Student: One tyrosine stands out on this target, a DUF1540 domain-containing protein from Lachnospiraceae (the sequence may be one domain of it): both chains of the starting antibody touch it. These are the sequences.
Target: MPLLNCTVKNCLYNKDEYCAKGDILVDGRTAKKSEGTSCKSFVERRESASNSCGCGSATPHIQVECKACECTFNKEERCDAEEITIAGRNACKCSDTECGSFSVK
Starting antibody Fv, VH and VL: VH: QVQLVQSGAEVKKPGASVKLSCKASGYTFDSAAMHWVRQAPGQSLEWLGWIIEASSYTQYSQKFQDRVTITRDTSARTSYMELSSLRSGDTAVYFCARRRYRSPHRTFSYWGKGTLVTVSS VL: DIQMTQSPDSLAVSLGERATINCKSSQSLYSSILQKNNLAWYQQKPGQPPKVLIYWASKRASGVPDRFSASGSGTDFTLTISSLQAADVAVYYCHQNKVSPPTFGQGTKVEIK

Predicted structure:
């Protein structure tokens, strides 16, 4: 399970640049670059939203499912990288995010 | 073991650019970030940015984003940092650094020896 | 950005005596997902890169002698050298990496009195 860093500070699950969801889905089946990928688990934090994190993991190492089959770290739709970063400043939707660790085969 | 070998000292004039290298060994050139940090004489450490070695994705300090470019050459296992429009205040030792392997505490556990860049007229 | 302020700027201590360095952050460094404070202490000797001494505010890094200890939480942190040795003459930095950009204190120079 990769160590996950997340720069998407306005995601509901972002806590101190970690992800509190416990698992994520990275999309980008046809992606050849990191920009073609996205975090499908992204939820925009609303001003009134409260995430008490009843679903979150207690550790920054999480399970990453990955549809980006062109990525060198994708092994049977799981990320086998040791550490990854999900990126996207000022994201409003999933497509504004990306896997910054994507590496084409 | 992890080693970070940096390029040699540079002397530059104001207005020039400098490109420094950091060759990594002792681990797979991977999905983790290589950080660049500088230290002016007698001053504290100042973070410049990072690059994810596998993908070339970068994040820069807001202070330096207009002048710094971080790149990598995967086949050479080398990260590069270029700083343009040099001024005397850019005189510093420039370090590359990495976090401890698989560690959530985010400390810089591996450092190059640093490269002195001197900017003088 | 999280500002890191150390005190004192310099400190002269007799061999075998206690040295105490304080660090204050402008925001809490406590991480609820880690249940730890994202504060580290580094030692830097002349001509060398920094070396990690302490992480998570109180945990000694591997190979760091027992005379180094640290405590604190939230915004206030302390590094203590219980019996100063000649090898401990250095500049010490606190460092936060809770949020980007990572930031460092201005440093505390420790010398033998």
């Amino acid at each position: 399970m990769p160590l996950l860093n997340c720069t998407v500070k306005n995601c509901l699950y972002n806590k101190d640049e970690y992800c509190a969801k416990g698992d994520i889905l990275v999309d980008g089946r046809t992606a050849k670059k990191s920009e073609g990928t996205s975090c499908k688990s992204f939820v925009e934090r609303r001003e009134s939203a409260s995430n008490s994190c009843g679903c979150g993991s207690a550790t920054p190492h999480i399970q990453v499912e990955c549809k980006a089959c062109e990525c060198t770290f994708n092994k049977e739709e799981r990320c086998d990288a040791e550490e990854i970063t999900i990126a996207g400043r000022n994201a409003c939707k999933c497509s504004d995010t990306e896997c910054g660790s994507f590496s084409v085969k | 073991q992890v080693q970070l070998v940096q390029s040699g000292a540079e002397v530059k004039k104001p207005g020039a650019s400098v490109k420094l290298s950091c060759k990594a060994s002792g681990y797979t050139f991977d999905s983790a970030a290589m950080h660049w940090v500088r230290q002016a004489p007698g001053q504290s450490l100042e973070w410049l940015g990072w690059i994810i070695e596998a993908s070339s994705y970068t994040q820069y300090s807001q202070k330096f984003q207009d002048r710094v470019t971080i790149t990598r050459d995967t086949s050479a296992r080398t990260s590069y940092m270029e700083l343009s429009s040099l001024r005397s205040g850019d005189t510093a030792v420039y370090f590359c650094a990495r976090r401890r392997y698989r560690s959530p505490h985010r400390t810089f556990s591996y450092w190059g020896k640093g490269t002195l860049v001197t900017v003088s007229s | 950005d999280i500002q890191m302020t150390q005190s004192p700027d310099s400190l002269a201590v007799s061999l075998g005596e206690r040295a105490t360095i304080n660090c204050k952050s402008s925001q809490s460094l406590y991480s609820s997902i880690l249940q730890k404070n994202n504060l580290a202490w580094y030692q830097q000797k002349p001509g060398q890169p920094p070396k990690v001494l302490i992480y998570w505010a109180s945990k000694r890094a591997s190979g760091v002698p027992d005379r180094f200890s640290a405590s604190g939480s939230g915004t206030d942190f302390t590094l203590t050298i219980s019996s100063l040795q000649a090898a401990d003459v250095a500049v010490y930095y606190c460092h936060q990496n809770k949020v980007s950009p990572p930031t460092f204190g201005q440093g505390t120079k420790v010398e033998i009195k």
Which residue is it, and what surrounds it?

Tutor: It is target Tyr18, in a loop beside the acidic pair Asp16 and Glu17. In the starting model, H:Arg106 hydrogen-bonds to it, while L:Ile33 and L:Leu34 rest against it. Elsewhere, the heavy chain covers target Phe73, the Glu82 to Thr85 stretch and the loop from Gly100 to Ser103. Numbers run sequentially along each chain, not by an antibody scheme. Everything here, structures and outcomes alike, is computed by a structure prediction model, not measured, and real binding may differ.

Student: Step one is H:Ser55 to Leu, in CDR-H2. Does that variant still hold onto the target as well as before?

Tutor: No, it is predicted to hold on far less well, so serine stays. H:Ser55 uses its side chain to hydrogen-bond to the backbone of target Gly100, and it sits against target Ser101. With leucine, the model finds no placement it trusts. A likely reason is size: leucine is much bulkier than serine.

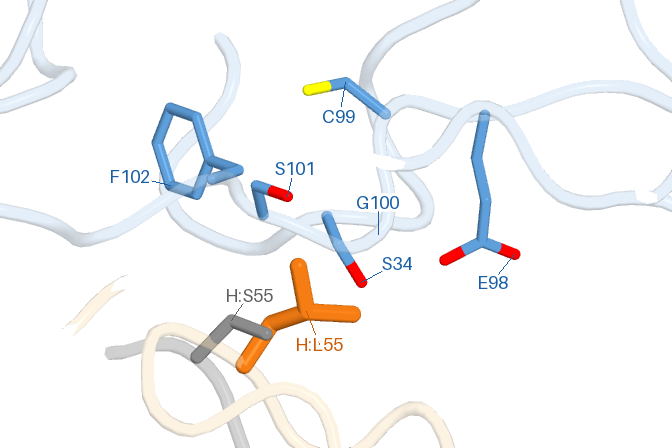
H:Ser55 to Leu, laid onto the earlier design's pose, with the old side chain in gray, the new one in orange and target residues including Gly100 and Ser101 in blue. Dashes in these pictures mark polar contacts in a single prediction; the discussion ignores those that don't recur across predictions.

Student: Next, L:Val99 to Ile, in CDR-L3. Does it make the binder stick better?

Tutor: No, predicted binding stays roughly where it was, and the mutation isn't kept. Valine only grazes target Glu17; isoleucine grazes Lys9 as well. Away from the mutation, the backbone hydrogen bond from H:Ala54 to target Ser103 disappears. Presumably a slightly larger greasy side chain matters little at such a loose contact.

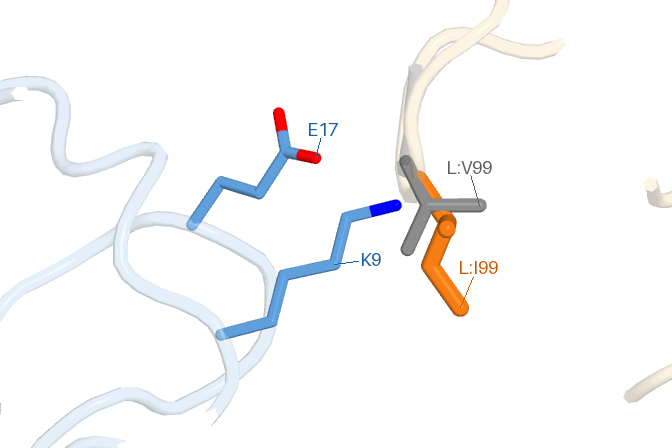
L:Val99 to Ile, with target Lys9 and Glu17.

Student: Two mutations together: H:Ala54 to Ser in CDR-H2 and H:Arg102 to Ser in CDR-H3. Good idea or bad idea for binding?

Tutor: Good idea: affinity is predicted to rise, and both carry forward. H:Ala54 touched target Phe73 and made a backbone hydrogen bond to Ser103. The new serine's side chain hydrogen-bonds to the backbone of Ser101 and Phe102. H:Arg102 gives up a salt bridge with target Glu82, but H:Ser102 hydrogen-bonds through its side chain to Glu82's backbone and through its own backbone to Glu83. H:Tyr101 also gains hydrogen bonds to the backbone of both glutamates. Small polar side chains probably suit this exposed backbone, though the pair can't be separated.

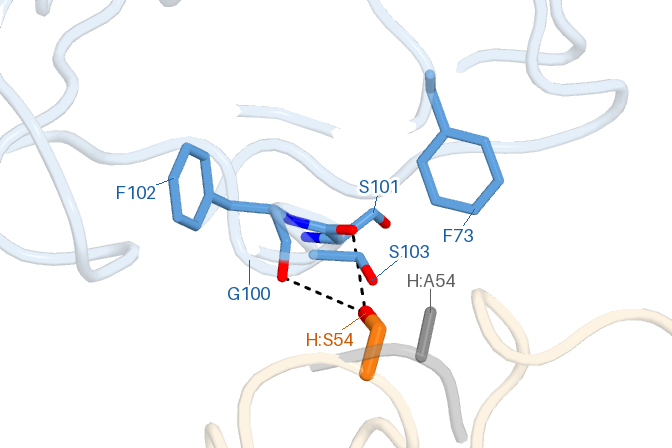
H:Ala54 to Ser, with target residues including Phe73, Ser101, Phe102 and Ser103.

Student: Now H:Ser55 to Thr with H:Ser102 to Arg. Does this variant still hold on as well as the best design so far?

Tutor: No, much less well by prediction, and neither mutation is kept. The model no longer places the binder reliably, so there are no new contacts to read. At stake were H:Ser55's bond to the Gly100 backbone and H:Ser102's bonds to Glu82 and Glu83. Both replacements are larger than serine, which may be the trouble, but the step doesn't say which one matters.

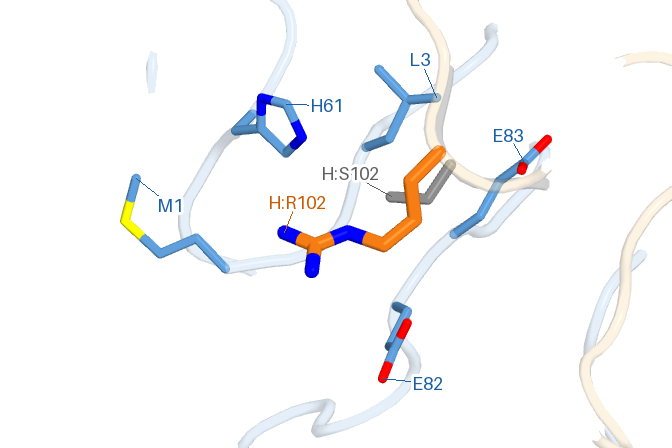
H:Ser102 to Arg, with target residues including His61, Glu82 and Glu83.

Student: Three light-chain mutations: L:Ile33 to Val and L:Asn38 to Leu in or near CDR-L1, and L:Asn97 to Gly in CDR-L3. Does the binder stick better?

Tutor: Yes, binding is predicted to improve, and all three carry forward. L:Val33 still rests against target Lys15, Tyr18, Thr59 and Pro60, exchanging Ala20 for Ala58. Positions 38 and 97 have no steady target contact before or after. Elsewhere, L:Ser32 gains a hydrogen bond to Lys15 and H:Ser31 a backbone one to Ser101, while H:Pro104 loses its backbone bond to Tyr18. The contacts don't show which mutation helps.

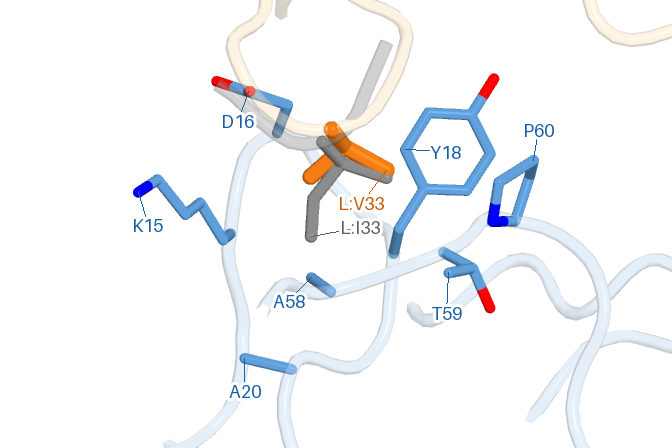
L:Ile33 to Val, with target residues including Lys15, Tyr18, Ala58 and Pro60.

Student: H:Met34 to Leu, in CDR-H1: good idea or bad?

Tutor: Neither, really. Predicted binding holds steady, and methionine stays. Neither side chain has a steady target contact, and both are greasy and similar in size, which probably explains the small effect. The hydrogen bond from L:Ser32 to target Lys15 does drop out of the model.

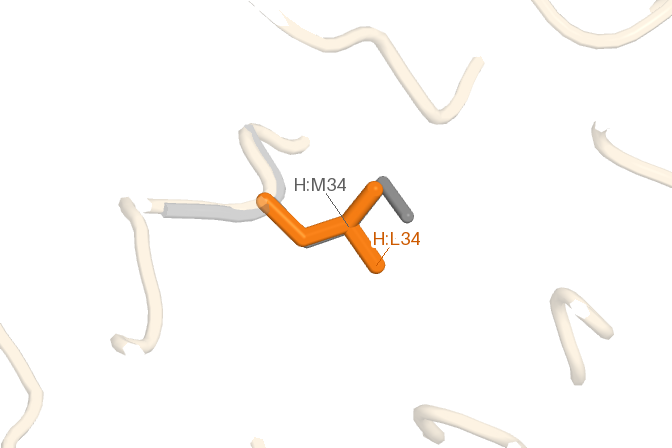
H:Met34 to Leu, with no target residue close enough to be drawn.

Student: H:Arg106 to His in CDR-H3, together with L:Val99 to Ile. Does this hold on as well as before?

Tutor: No, far less well by prediction, and neither is kept. H:Arg106's side chain hydrogen-bonds to the backbone of target Asp16 and Glu17 and to Tyr18. Histidine keeps only the Tyr18 contacts. The bond from L:Ser31 to Asp16 goes too. L:Val99 to Ile made little difference alone in the starting design, so suspicion falls on histidine, which is smaller and carries less positive charge beside two acids. That remains an inference.

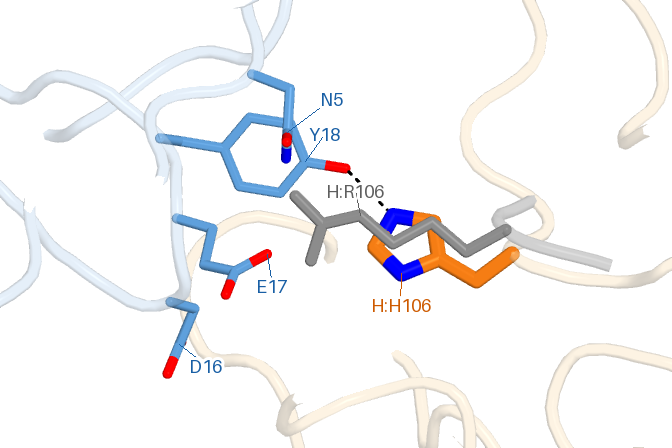
H:Arg106 to His, with target Asn5, Asp16, Glu17 and Tyr18.

Student: H:Ile52 to Tyr, H:Ser54 to His and H:Tyr101 to Phe, all at once. Does binding improve?

Tutor: No, the prediction is much worse, and none is kept. H:Tyr52 actually adds hydrogen bonds to target Thr85 while still touching Gly100. But H:His54 loses serine's bond to the Ser101 backbone, and H:Phe101, lacking a hydroxyl, loses tyrosine's bond to the Glu82 backbone. Those lost polar contacts may outweigh the gain, but the three effects can't be separated.

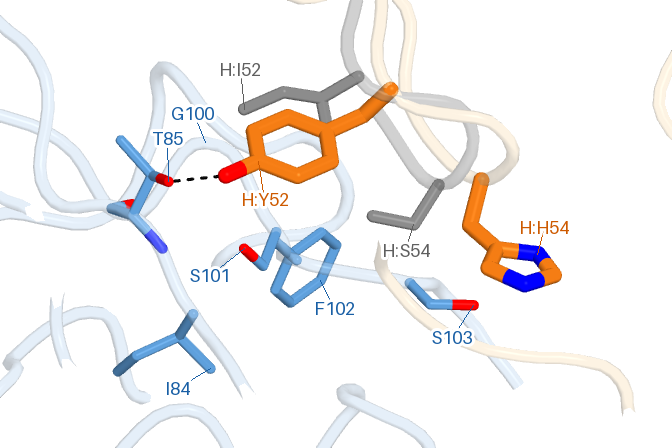
H:Ile52 to Tyr and H:Ser54 to His, with target residues including Thr85, Gly100, Ser101 and Ser103.

Student: H:Ile52 to Val by itself: good idea or bad?

Tutor: Bad idea; binding is predicted to drop sharply, and isoleucine stays. H:Ile52 lies against target Thr85 and Gly100, while valine reaches only Gly100. H:Ser54 also loses its contact with Ser103. Valine is smaller, so it probably fills the space less well, though these losses look modest for so large a drop.

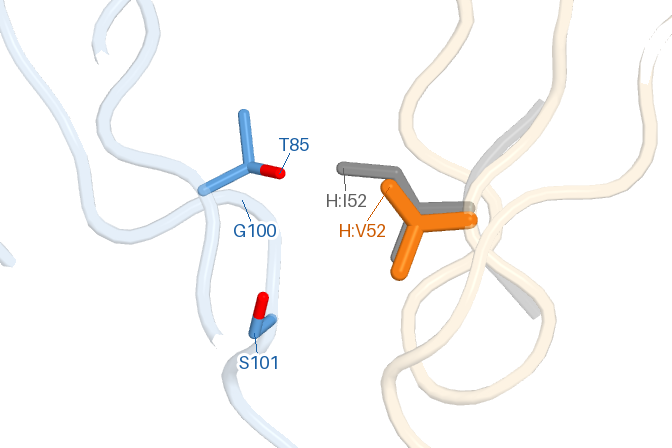
H:Ile52 to Val, with target Thr85, Gly100 and Ser101.

Student: H:Tyr101 to Asp, in CDR-H3. Does it still hold on as well?

Tutor: No, it is predicted to hold on less well, so tyrosine stays. H:Tyr101 lies against target Glu82 and Glu83 and hydrogen-bonds to the Glu82 backbone. Aspartate puts a negative charge near Glu83, and repulsion is the likely problem. Its neighbour H:Ser102 also loses its side-chain contacts with Glu82.

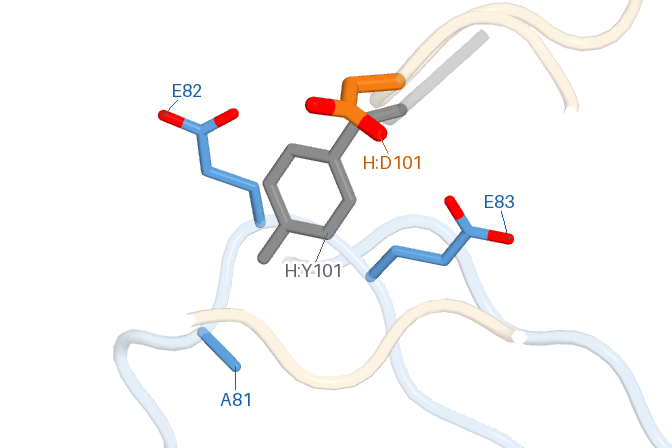
H:Tyr101 to Asp, with target Ala81, Glu82 and Glu83.

Student: H:Ser31 to Tyr, L:Leu34 to Phe and L:Ser100 to Arg together. Does the binder stick better?

Tutor: No, much worse by prediction, and all three are dropped. Before, H:Ser31 touches target Phe73 and bonds to Glu83 and Ser101, L:Leu34 covers Tyr18 and Pro60, and L:Ser100 bonds to Lys9 and Glu17. Afterwards the model has no dependable arrangement to offer. Every replacement is larger, so crowding is plausible, but no single one can be blamed.

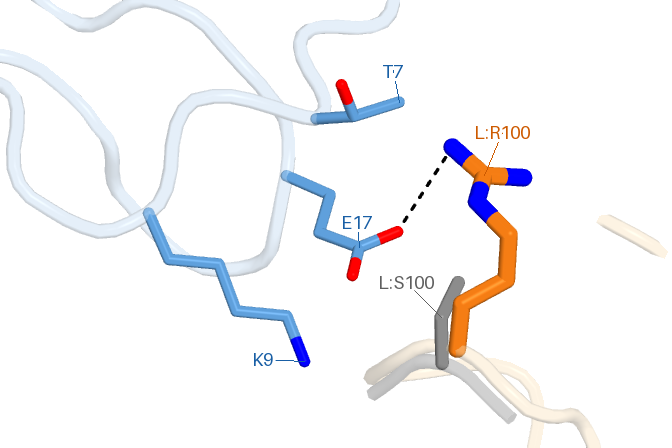
L:Ser100 to Arg, with target Thr7, Lys9 and Glu17.

Student: H:Ser55 to Asn, H:Ser102 to Tyr and L:Leu34 to Phe: good idea or bad?

Tutor: Bad idea; predicted binding falls a long way, and nothing is kept. Again the pose is too uncertain to read. The mutations put at risk H:Ser55's bond to Gly100, H:Ser102's bonds to Glu82 and Glu83, and L:Leu34's cover over Tyr18 and Pro60. All three add bulk, a possible but unisolated cause.

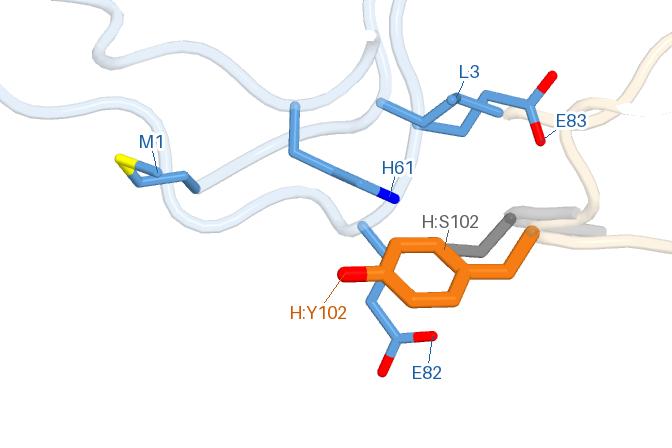
H:Ser102 to Tyr, with target residues including His61, Glu82 and Glu83.

Student: H:Ser102 to Lys, H:Arg106 to His and L:Ser100 to Pro. Does this hold on as well as the best design so far?

Tutor: No, far less well by prediction, and none is kept. The model can't place this one with any assurance either. Lysine's positive charge might be expected to suit Glu82 and Glu83, yet any such benefit doesn't rescue the group. Histidine again replaces the arginine that serves Asp16, Glu17 and Tyr18, but the blame can't be divided.

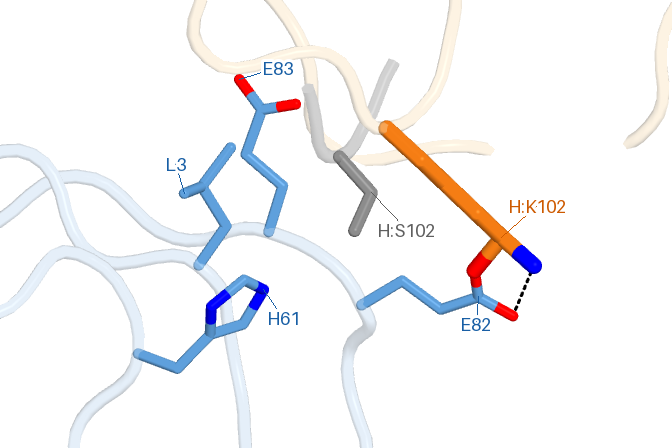
H:Ser102 to Lys, with target Leu3, His61, Glu82 and Glu83.

Student: L:Leu34 to Val, alone. Does it improve binding?

Tutor: Yes, binding is predicted to improve, and valine carries forward. It still rests against target Tyr18 but gives up leucine's contact with Pro60. Meanwhile H:Ser102 gains a hydrogen bond to target His61. A smaller greasy side chain may simply fit better here, though the contacts near the mutation don't prove it.

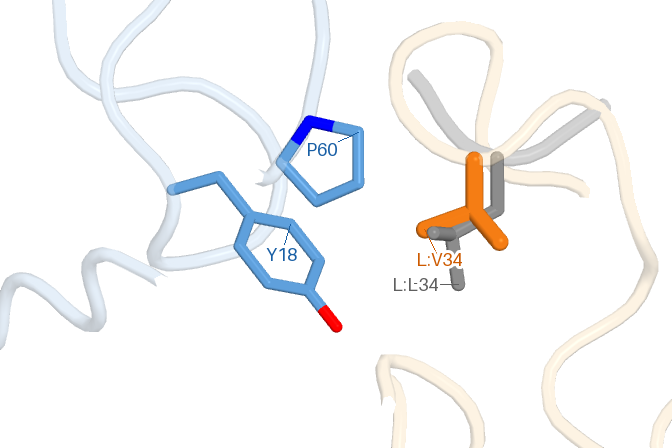
L:Leu34 to Val, with target Tyr18 and Pro60.

Student: H:Ser102 to Thr: good idea or bad?

Tutor: Bad idea; binding is predicted to drop, and serine stays. H:Ser102 bonds to target His61, to the Glu82 backbone and, through its own backbone, to Glu83. Threonine loses all three and only brushes His61 and Glu82. It keeps the hydroxyl, so its extra bulk is the likelier culprit.

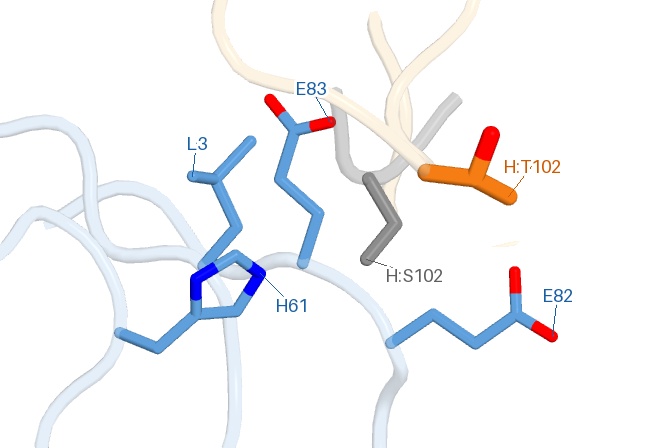
H:Ser102 to Thr, with target Leu3, His61, Glu82 and Glu83.

Student: H:Tyr57 to Ala, H:Pro104 to Ala and L:Leu38 to Ser. Does this still hold on as well?

Tutor: No, less well by prediction, and none is kept. H:Tyr57 covers target Ala87 and Glu98, whereas alanine meets only Gly100. H:Ala104 trades contact with Pro60 for a backbone hydrogen bond to Tyr18, and L:Leu38's slight touch on Tyr18 vanishes. H:Ser102 also loses its bonds to His61 and the Glu82 backbone. Losing large side chains probably costs contact area, but the shares are unknown.

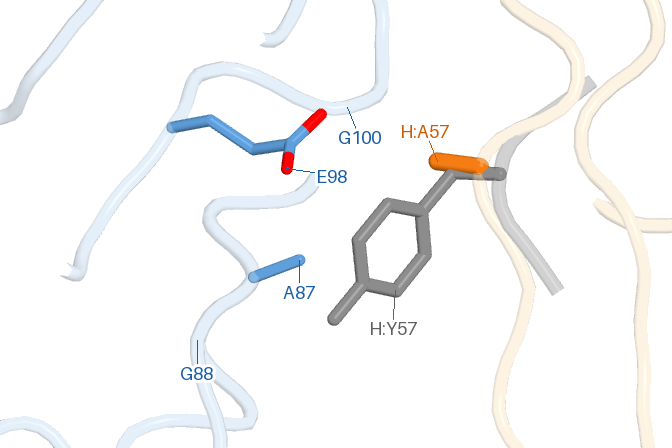
H:Tyr57 to Ala, with target Ala87, Gly88, Glu98 and Gly100.

Student: So which design is the overall best, and what does it carry?

Tutor: The one with L:Leu34 to Val, which also carries H:Ala54 to Ser, H:Arg102 to Ser, L:Ile33 to Val, L:Asn38 to Leu and L:Asn97 to Gly. It is predicted to bind far better than the start.
Final design, VH and VL: VH: QVQLVQSGAEVKKPGASVKLSCKASGYTFDSAAMHWVRQAPGQSLEWLGWIIESSSYTQYSQKFQDRVTITRDTSARTSYMELSSLRSGDTAVYFCARRRYSSPHRTFSYWGKGTLVTVSS VL: DIQMTQSPDSLAVSLGERATINCKSSQSLYSSVVQKNLLAWYQQKPGQPPKVLIYWASKRASGVPDRFSASGSGTDFTLTISSLQAADVAVYYCHQGKVSPPTFGQGTKVEIK

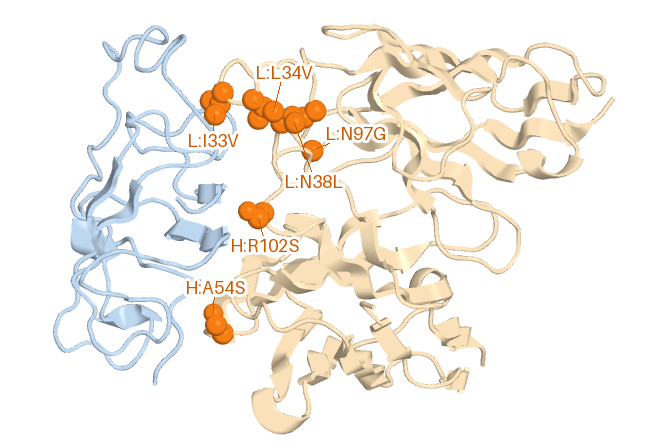
The whole final complex, target in pale blue and binder in pale orange, with the side chains that differ from the start as orange spheres.

Student: What does this target want from a binder, then?

Tutor: The predictions favor small polar side chains where the heavy chain meets target backbone. Serine at H:55 serves Gly100, and leucine alone fails there. Serine at H:102 serves Glu82 and Glu83, and even threonine costs binding. Serine at H:54 looks useful, but it arrived with another mutation.

Beside Asp16 and Glu17, they favor keeping arginine at H:106; histidine appears only in losing groups. L:Lys98 forms a salt bridge with Asp16, but was never varied. Near Glu82 and Glu83, keep tyrosine at H:101 and avoid negative charge.

Greasy positions want a close fit: isoleucine rather than valine at H:52 against Thr85, but valine rather than leucine at L:34 against Tyr18. Valine at L:33 came with a winning group, so its own share is unknown. Avoid adding bulk at H:55 and H:102; at H:31, L:34 and L:100 the same caution is weaker, since larger residues were tried there only in groups.